Varying a nanobody against an ArsR family regulator

The surface this nanobody covers is mostly helical, with aliphatic side chains lying among charged and polar ones. It belongs to a DNA-binding transcriptional regulator of the ArsR family, from Sphingomonadaceae.

Target sequence: MEPTLQIDTLAALANETRLSVYRALKAAGPNGLAAGALASELSIAPNSLSNHLGILTRAGVVARRRHGRSIIYSANPDRVRALAKLLVDS

Starting nanobody: QWQLVESGGGLVQAGGSLRLSCTASGFSTIIGLIGWYRQTAGNEREWVAFIVLGILELYADSVKGRFTISRDNAKNTVYLQMNSLKPEDTAVYYCATRRETRRLRLSWGQGTPVTVSS

Modelled complex:
């Protein structure tokens, strides 16, 4: 992975709201949270949260999956750790 | 104008503990990475511990389980708690930051020497 792409992927977390979203998902563990529960927990407007989740998902630091009729989001801490390690090793 | 100010280094007996501090001024440490490198005489600097984006703590294998990095957001200060110190931990410890994730160049403090005697 190119260093610039690695840096751009971690830049998805360089926002206070997206950091709060990531922290809440990390705390929820592998089971994750549905968007509605996450919006309620963080007091974020649903449209704004949807945009942030899109950014985080495209960067690969958050994953989404279908569980029944719901979309569940979860943190991807192994990917974040791998990317961060490349920054400190460089 | 920005600064990194290190403190807390000194002389300690093997098995002892020290706590290093690094206070940033003129920039935020939330967006980017901040942490510690160390350098022994005649050797290249090696990374020790870092906090990345305020969400991930990384440790070099040689210090895992003995060192803990932490952060006080209100004081814009990063700490390195060094326990169970060994003579091989003797080095000058540098606070280092990459203030923006798009920049590859590190910014450094002046260093704080740590000596661990046997």
């Amino acid at each position: 992975m190119e260093p610039t792409l690695q840096i751009d992927t971690l830049a998805a977390l360089a926002n206070e709201t997206r950091l709060s979203v990531y922290r809440a998902l990390k705390a929820a563990g592998p089971n994750g949270l549905a968007a509605g529960a996450l919006a309620s927990e963080l007091s974020i407007a649903p449209n704004s949260l949807s945009n942030h989740l899109g950014i985080l998902t495209r960067a690969g630091v958050v994953a989404r999956r279908r569980h029944g009729r719901s979309i569940i989001y979860s943190a991807n801490p192994d990917r974040v750790r791998a990317l961060a390690k490349l920054l400190v090793d460089s | 104008q920005w600064q990194l100010v290190e403190s807390g280094g000194g002389l300690v007996q093997a098995g002892g503990s020290l706590r290093l501090s690094c206070t940033a001024s003129g920039f935020s440490t939330i967006i980017g990475l901040i942490g510690w490198y160390r350098q022994t005489a005649g050797n290249e600097r090696e990374w020790v511990a870092f906090i990345v984006l305020g969400i991930l703590e990384l440790y070099a294998d040689s210090v895992k389980g003995r060192f803990t990095i932490s952060r006080d957001n209100a004081k814009n200060t990063v700490y390195l708690q060094m326990n169970s110190l060994k003579p091989e931990d003797t080095a000058v410890y540098y606070c280092a930051t990459r203030r923006e994730t798009r920049r590859l160049r590190l910014s450094w403090g002046q260093g704080t020497p740590v000596t661990v005697s046997s």

Every structure and effect described here comes from a computed assessment of the interface, not from measurement. Residues are numbered sequentially along each chain, without an antibody numbering scheme. Each variant is built on the best design so far, the incumbent, and compared with it.

L53R + T101M, in CDR2 and CDR3 respectively, ranks lower than the starting design. Neither sequence is placed reliably on the target, so contacts cannot explain the difference. The start remains the incumbent.

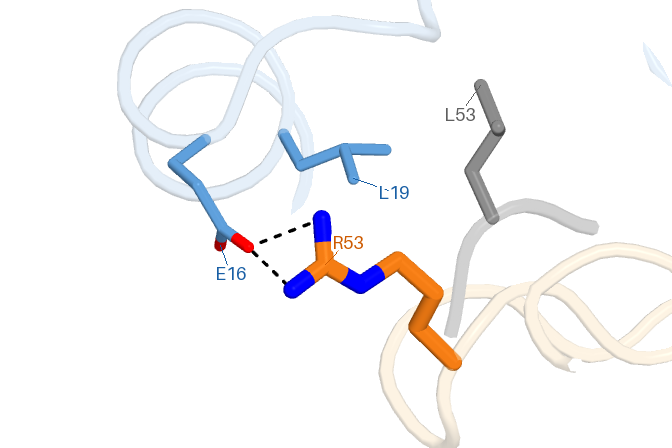
L53R near target E16 and L19, with the old binder laid onto the new pose; the old side chain is gray, the new one orange and target residues blue. In every panel, a dashed line is a polar contact in that particular model; a bond that most other predictions lack is treated as absent in the text.

E100L, in CDR3, scores far above the start and becomes the incumbent. The nanobody now takes a defined position, with L100 resting against target I7 and L10. Burying a glutamate against these hydrocarbon side chains would strip water from its charge, which probably explains why leucine suits the site.

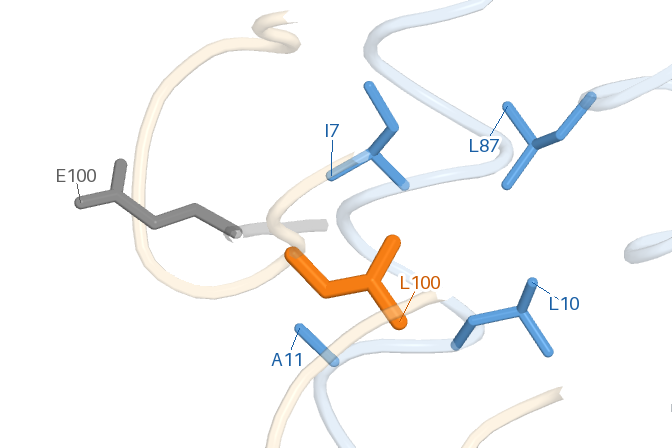
E100L with target I7, L10, A11 and L87.

L53I, in CDR2, is computed to be strongly unfavorable. The incumbent's leucine lies against target L13 and A14, whereas the variant has no dependable placement. Isoleucine has the same size but branches closer to the backbone, so shape seems to matter here as well as hydrophobicity.

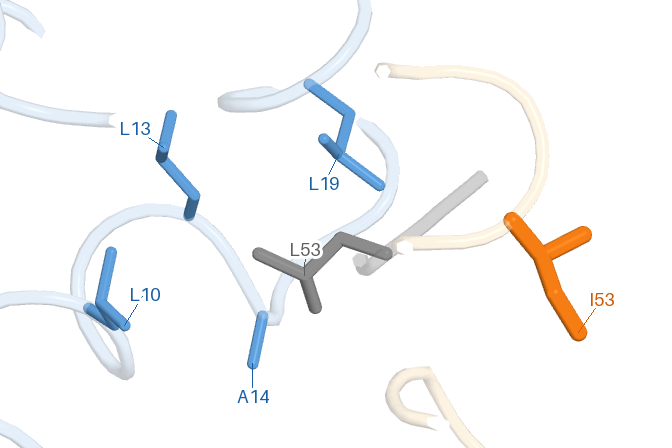
L53I laid onto the earlier design's pose, with target L10, L13, A14 and L19.

L58D, also in CDR2, ranks far lower. Leucine contacts target R81, A84 and V88, and with aspartate the complex becomes uncertain. The nearby arginine might seem to invite an acid, but a short, charged side chain is probably a poor cover for the alanine and valine.

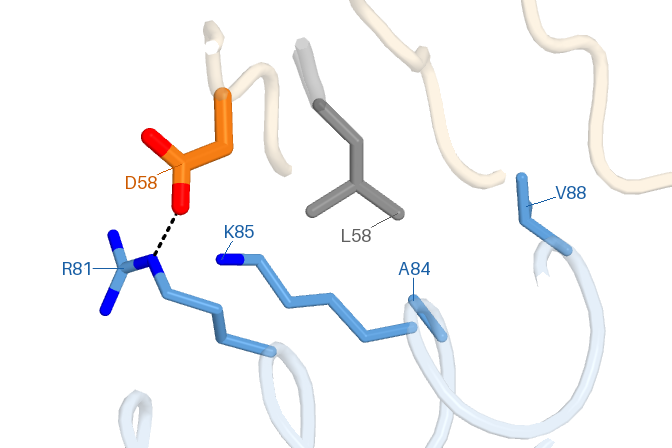
L58D with target R81, A84, K85 and V88.

G32V, in CDR1, ranks higher and is carried forward. Glycine makes no consistent contact, while valine reaches target L10. Binder I30 also gains contact with target A14, binder I55 with target L13, and binder L104 with target L10, although binder L100 leaves target I7. The added side chain plausibly fills a gap and helps all three loops settle on one hydrophobic patch.

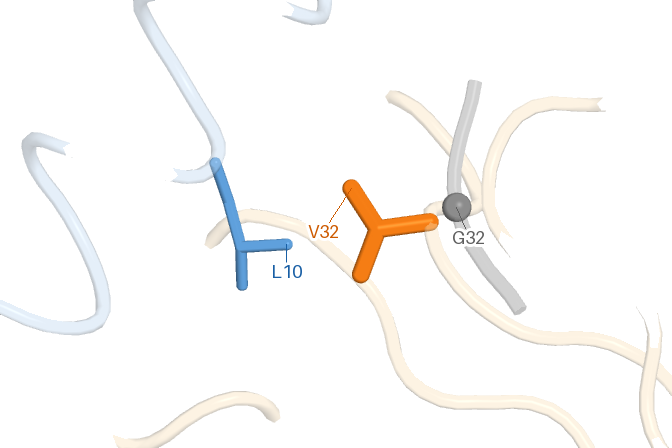
G32V with target L10.

L58V + R98T scores far below the incumbent. Before the change, binder L58 touches target R81, A84 and V88, while R98 in CDR3 lies on target L87 and hydrogen bonds to target S90 and to the backbone of both residues. Afterward, no reliable arrangement emerges. Both replacements are shorter and may fail to reach their partners, but their effects cannot be separated.

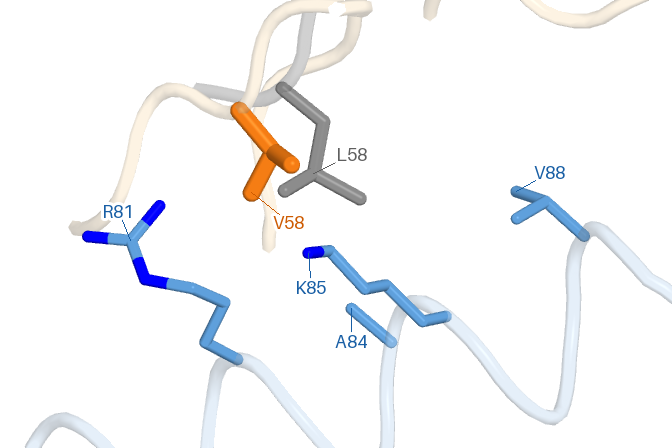
L58V with target R81, A84, K85 and V88.

The CDR2 pair F50D + L53V ranks much lower. In the incumbent, F50 covers target V88 and L53 meets target L13 and A14; the variant cannot be placed with confidence. One mutation puts a charge at a nonpolar contact, and the other introduces the same early branching as L53I. Either could be responsible.

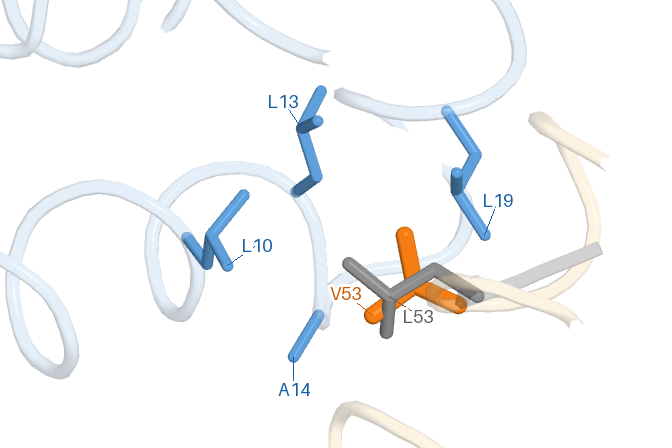
L53V with target L10, L13, A14 and L19.

I30V, in CDR1, scores about level with the incumbent, which keeps I30. Isoleucine sits against target A14, and the shorter valine only grazes it. This contact appears to contribute little.

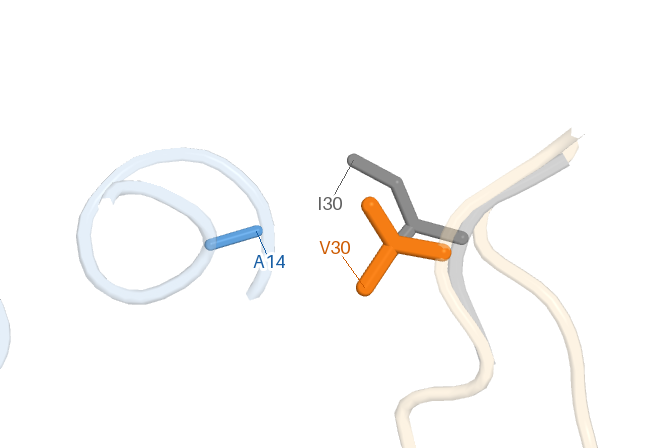
I30V with target A14.

L33F, in the same loop, is computed to be unfavorable. The ring keeps leucine's contact with target L87 and adds target V88, but binder L100 loses target L10. The extra bulk may shift CDR3, so that a local gain costs a more useful contact elsewhere.

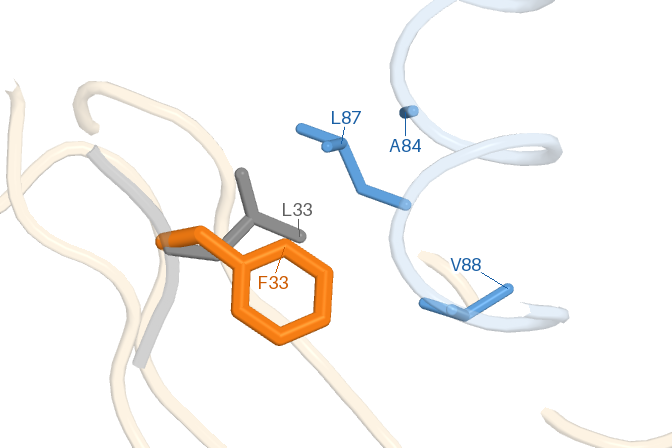
L33F with target A84, L87 and V88.

With R98S, the design ranks far lower. Serine makes no lasting target contact, giving up arginine's packing on target L87 and its hydrogen bonds to target L87 and S90. Binder V32 and L104 also lose target L10, and framework Y37 loses its hydrogen bond to the backbone of target V88. With its reach and several hydrogen bond donors, arginine seems to hold the target's C-terminal end and steady the wider interface.

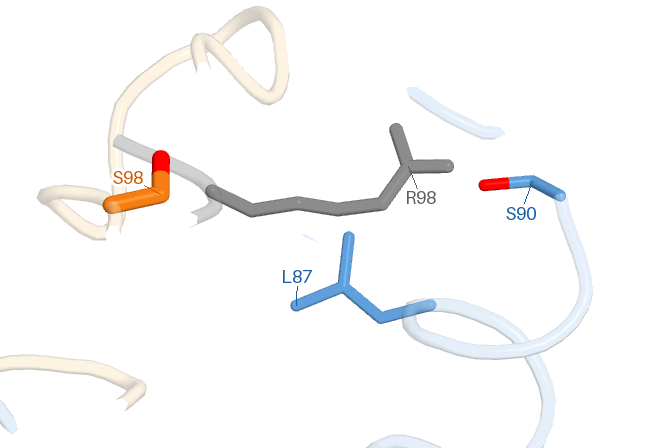
R98S with target L87 and S90.

L104Y, in CDR3, scores below the incumbent. Leucine touches target I7 and L10, whereas tyrosine touches target T4 and I7. Binder I55 also loses target L13, and binder R98 loses its bond to the backbone of target S90. The larger ring probably cannot occupy leucine's place on the hydrophobic patch.

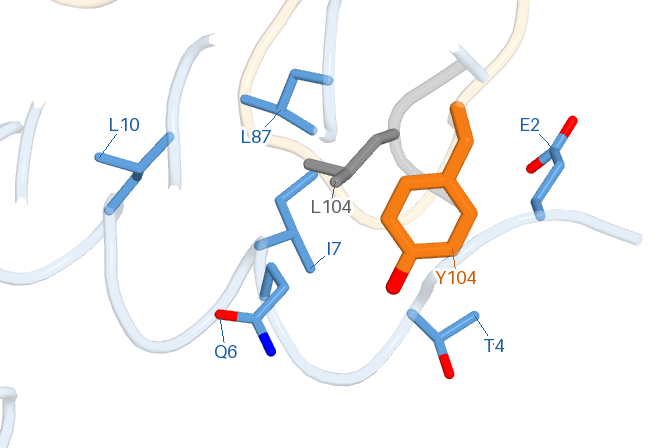
L104Y with target E2, T4, Q6, I7, L10 and L87.

L56E + T101D is computed to be favorable, and both mutations join the incumbent. In CDR2, L56 contacts only target V80 and R81. Glutamate keeps these, extends to target Y22, K26 and P77, hydrogen bonds to that tyrosine and forms salt bridges with the lysine and arginine. Binder position 101 only brushes target I7, before and after.

Elsewhere, binder L33 gains target A84, binder V52 moves from target A84 to V80, and the backbone of binder I55 hydrogen bonds to target K26. Binder L58 gives up target V88, and binder R98 its bond to the backbone of target S90. An acid between two basic residues is the likeliest explanation for the gain, though neither mutation is tested alone.

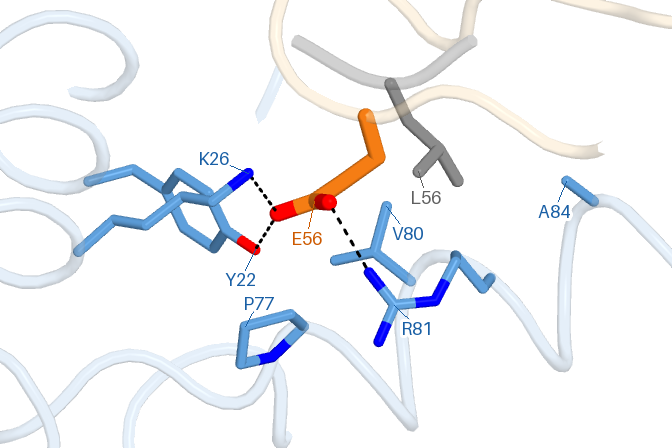
L56E with target Y22, K26, P77, V80, R81 and A84.

E57I, in CDR2, ranks far below the new incumbent. Glutamate only skims target R81, and isoleucine makes a backbone hydrogen bond to it. However, binder V52 slips from target V80 back to A84, binder L33 loses target A84, and binder I55 loses target L13. Direct contacts at position 57 do not explain so large a drop; the glutamate may support the loop's shape or complement the nearby positive charge.

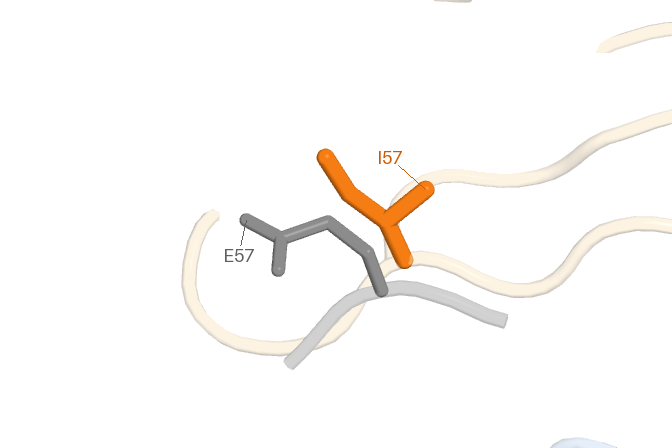
E57I, with no target residue close enough to be drawn.

V32I + R102G scores below the incumbent. Isoleucine meets target L10 as valine does, and glycine removes the marginal contact between binder R102 and target I7. Binder L104 loses target L10, while binder V52 gains target A84. Crowding by isoleucine or a looser CDR3 could each account for the result.

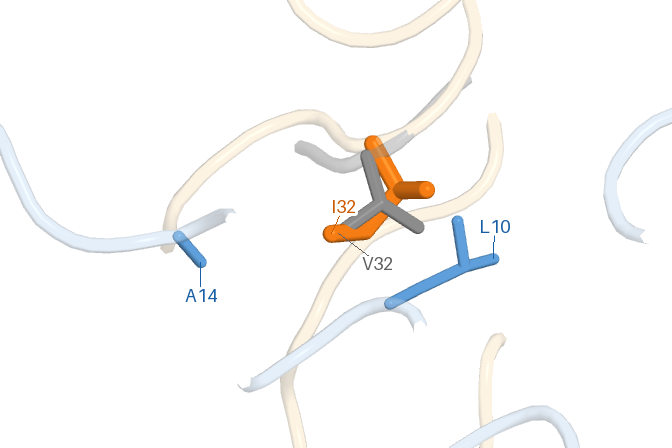
V32I with target L10 and A14.

L33D + V52Y is computed to be highly unfavorable. The incumbent's L33 rests on target A84 and L87, and its V52 on target V80, but the variant has no trustworthy pose. A buried charge and an oversized ring are both plausible causes.

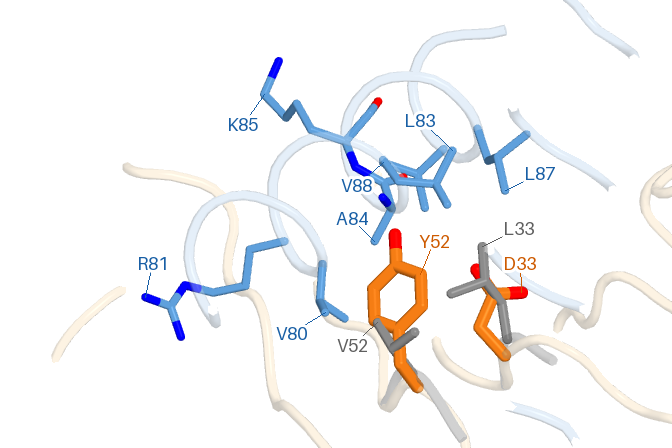
V52Y and L33D laid onto the earlier design's pose, with target V80, R81, L83, A84, K85, L87 and V88.

I55L + E57R ranks much lower. Leucine preserves isoleucine's contacts with target L13, L19, Y22 and R23 and its backbone bond to target K26. Arginine turns a glancing contact with target R81 into a backbone hydrogen bond, and binder V52 gains target A84. Between the two mutations, however, binder E56 no longer packs against target Y22, K26 and P77. The resemblance to E57I suggests that losing the glutamate matters, although I55L may contribute.

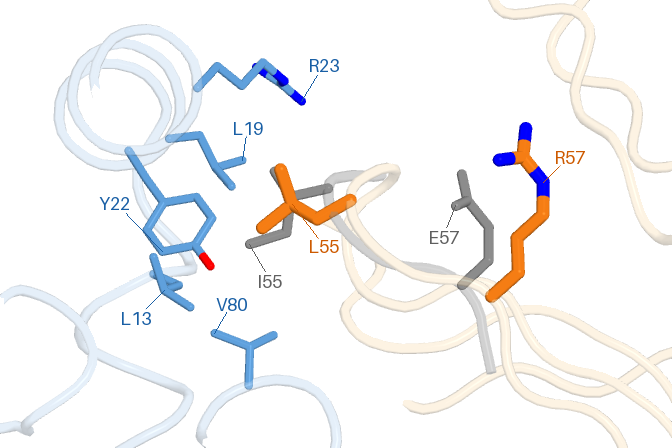
I55L and E57R with target L13, L19, Y22, R23 and V80.

The best design overall carries G32V + L56E + E100L + T101D. It ranks far higher than the start, and its interface is predicted with confidence.

Final nanobody: QWQLVESGGGLVQAGGSLRLSCTASGFSTIIVLIGWYRQTAGNEREWVAFIVLGIEELYADSVKGRFTISRDNAKNTVYLQMNSLKPEDTAVYYCATRRLDRRLRLSWGQGTPVTVSS

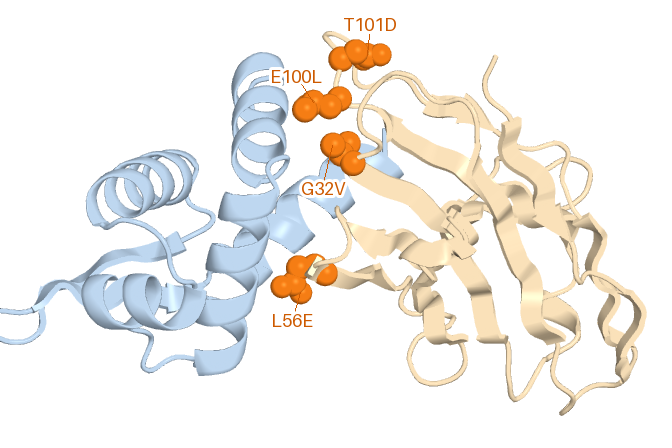
The whole final complex, with the target pale blue, the binder pale orange and the side chains that differ from the start as orange spheres.

The predictions favor a binder that covers the target's N-terminal hydrophobic patch, from I7 to A14, with well-fitted aliphatic side chains. That means leucine at binder positions 53, 100 and 104 and valine at 32, while position 30 accepts either isoleucine or valine. Along the target's C-terminal helix, they favor nonpolar L33, F50, V52 and L58 on the binder, with R98 supplying hydrogen bonds at the helix end. Framework Y37 and W47 also contact this region, but are never varied. Beside target Y22, K26 and R81, the preferred CDR2 has an acidic E56, flanked by hydrophobic I55 and a retained E57.

The changes to avoid are acids at nonpolar contacts, as at binder positions 58 and 100, branching near the backbone at 53, aromatic rings at 33 or 104, a short side chain at 98 and replacement of E57. In these models, added charge is best placed where the target offers complementary partners, and a new contact is worth little if it pulls other residues off the hydrophobic surface.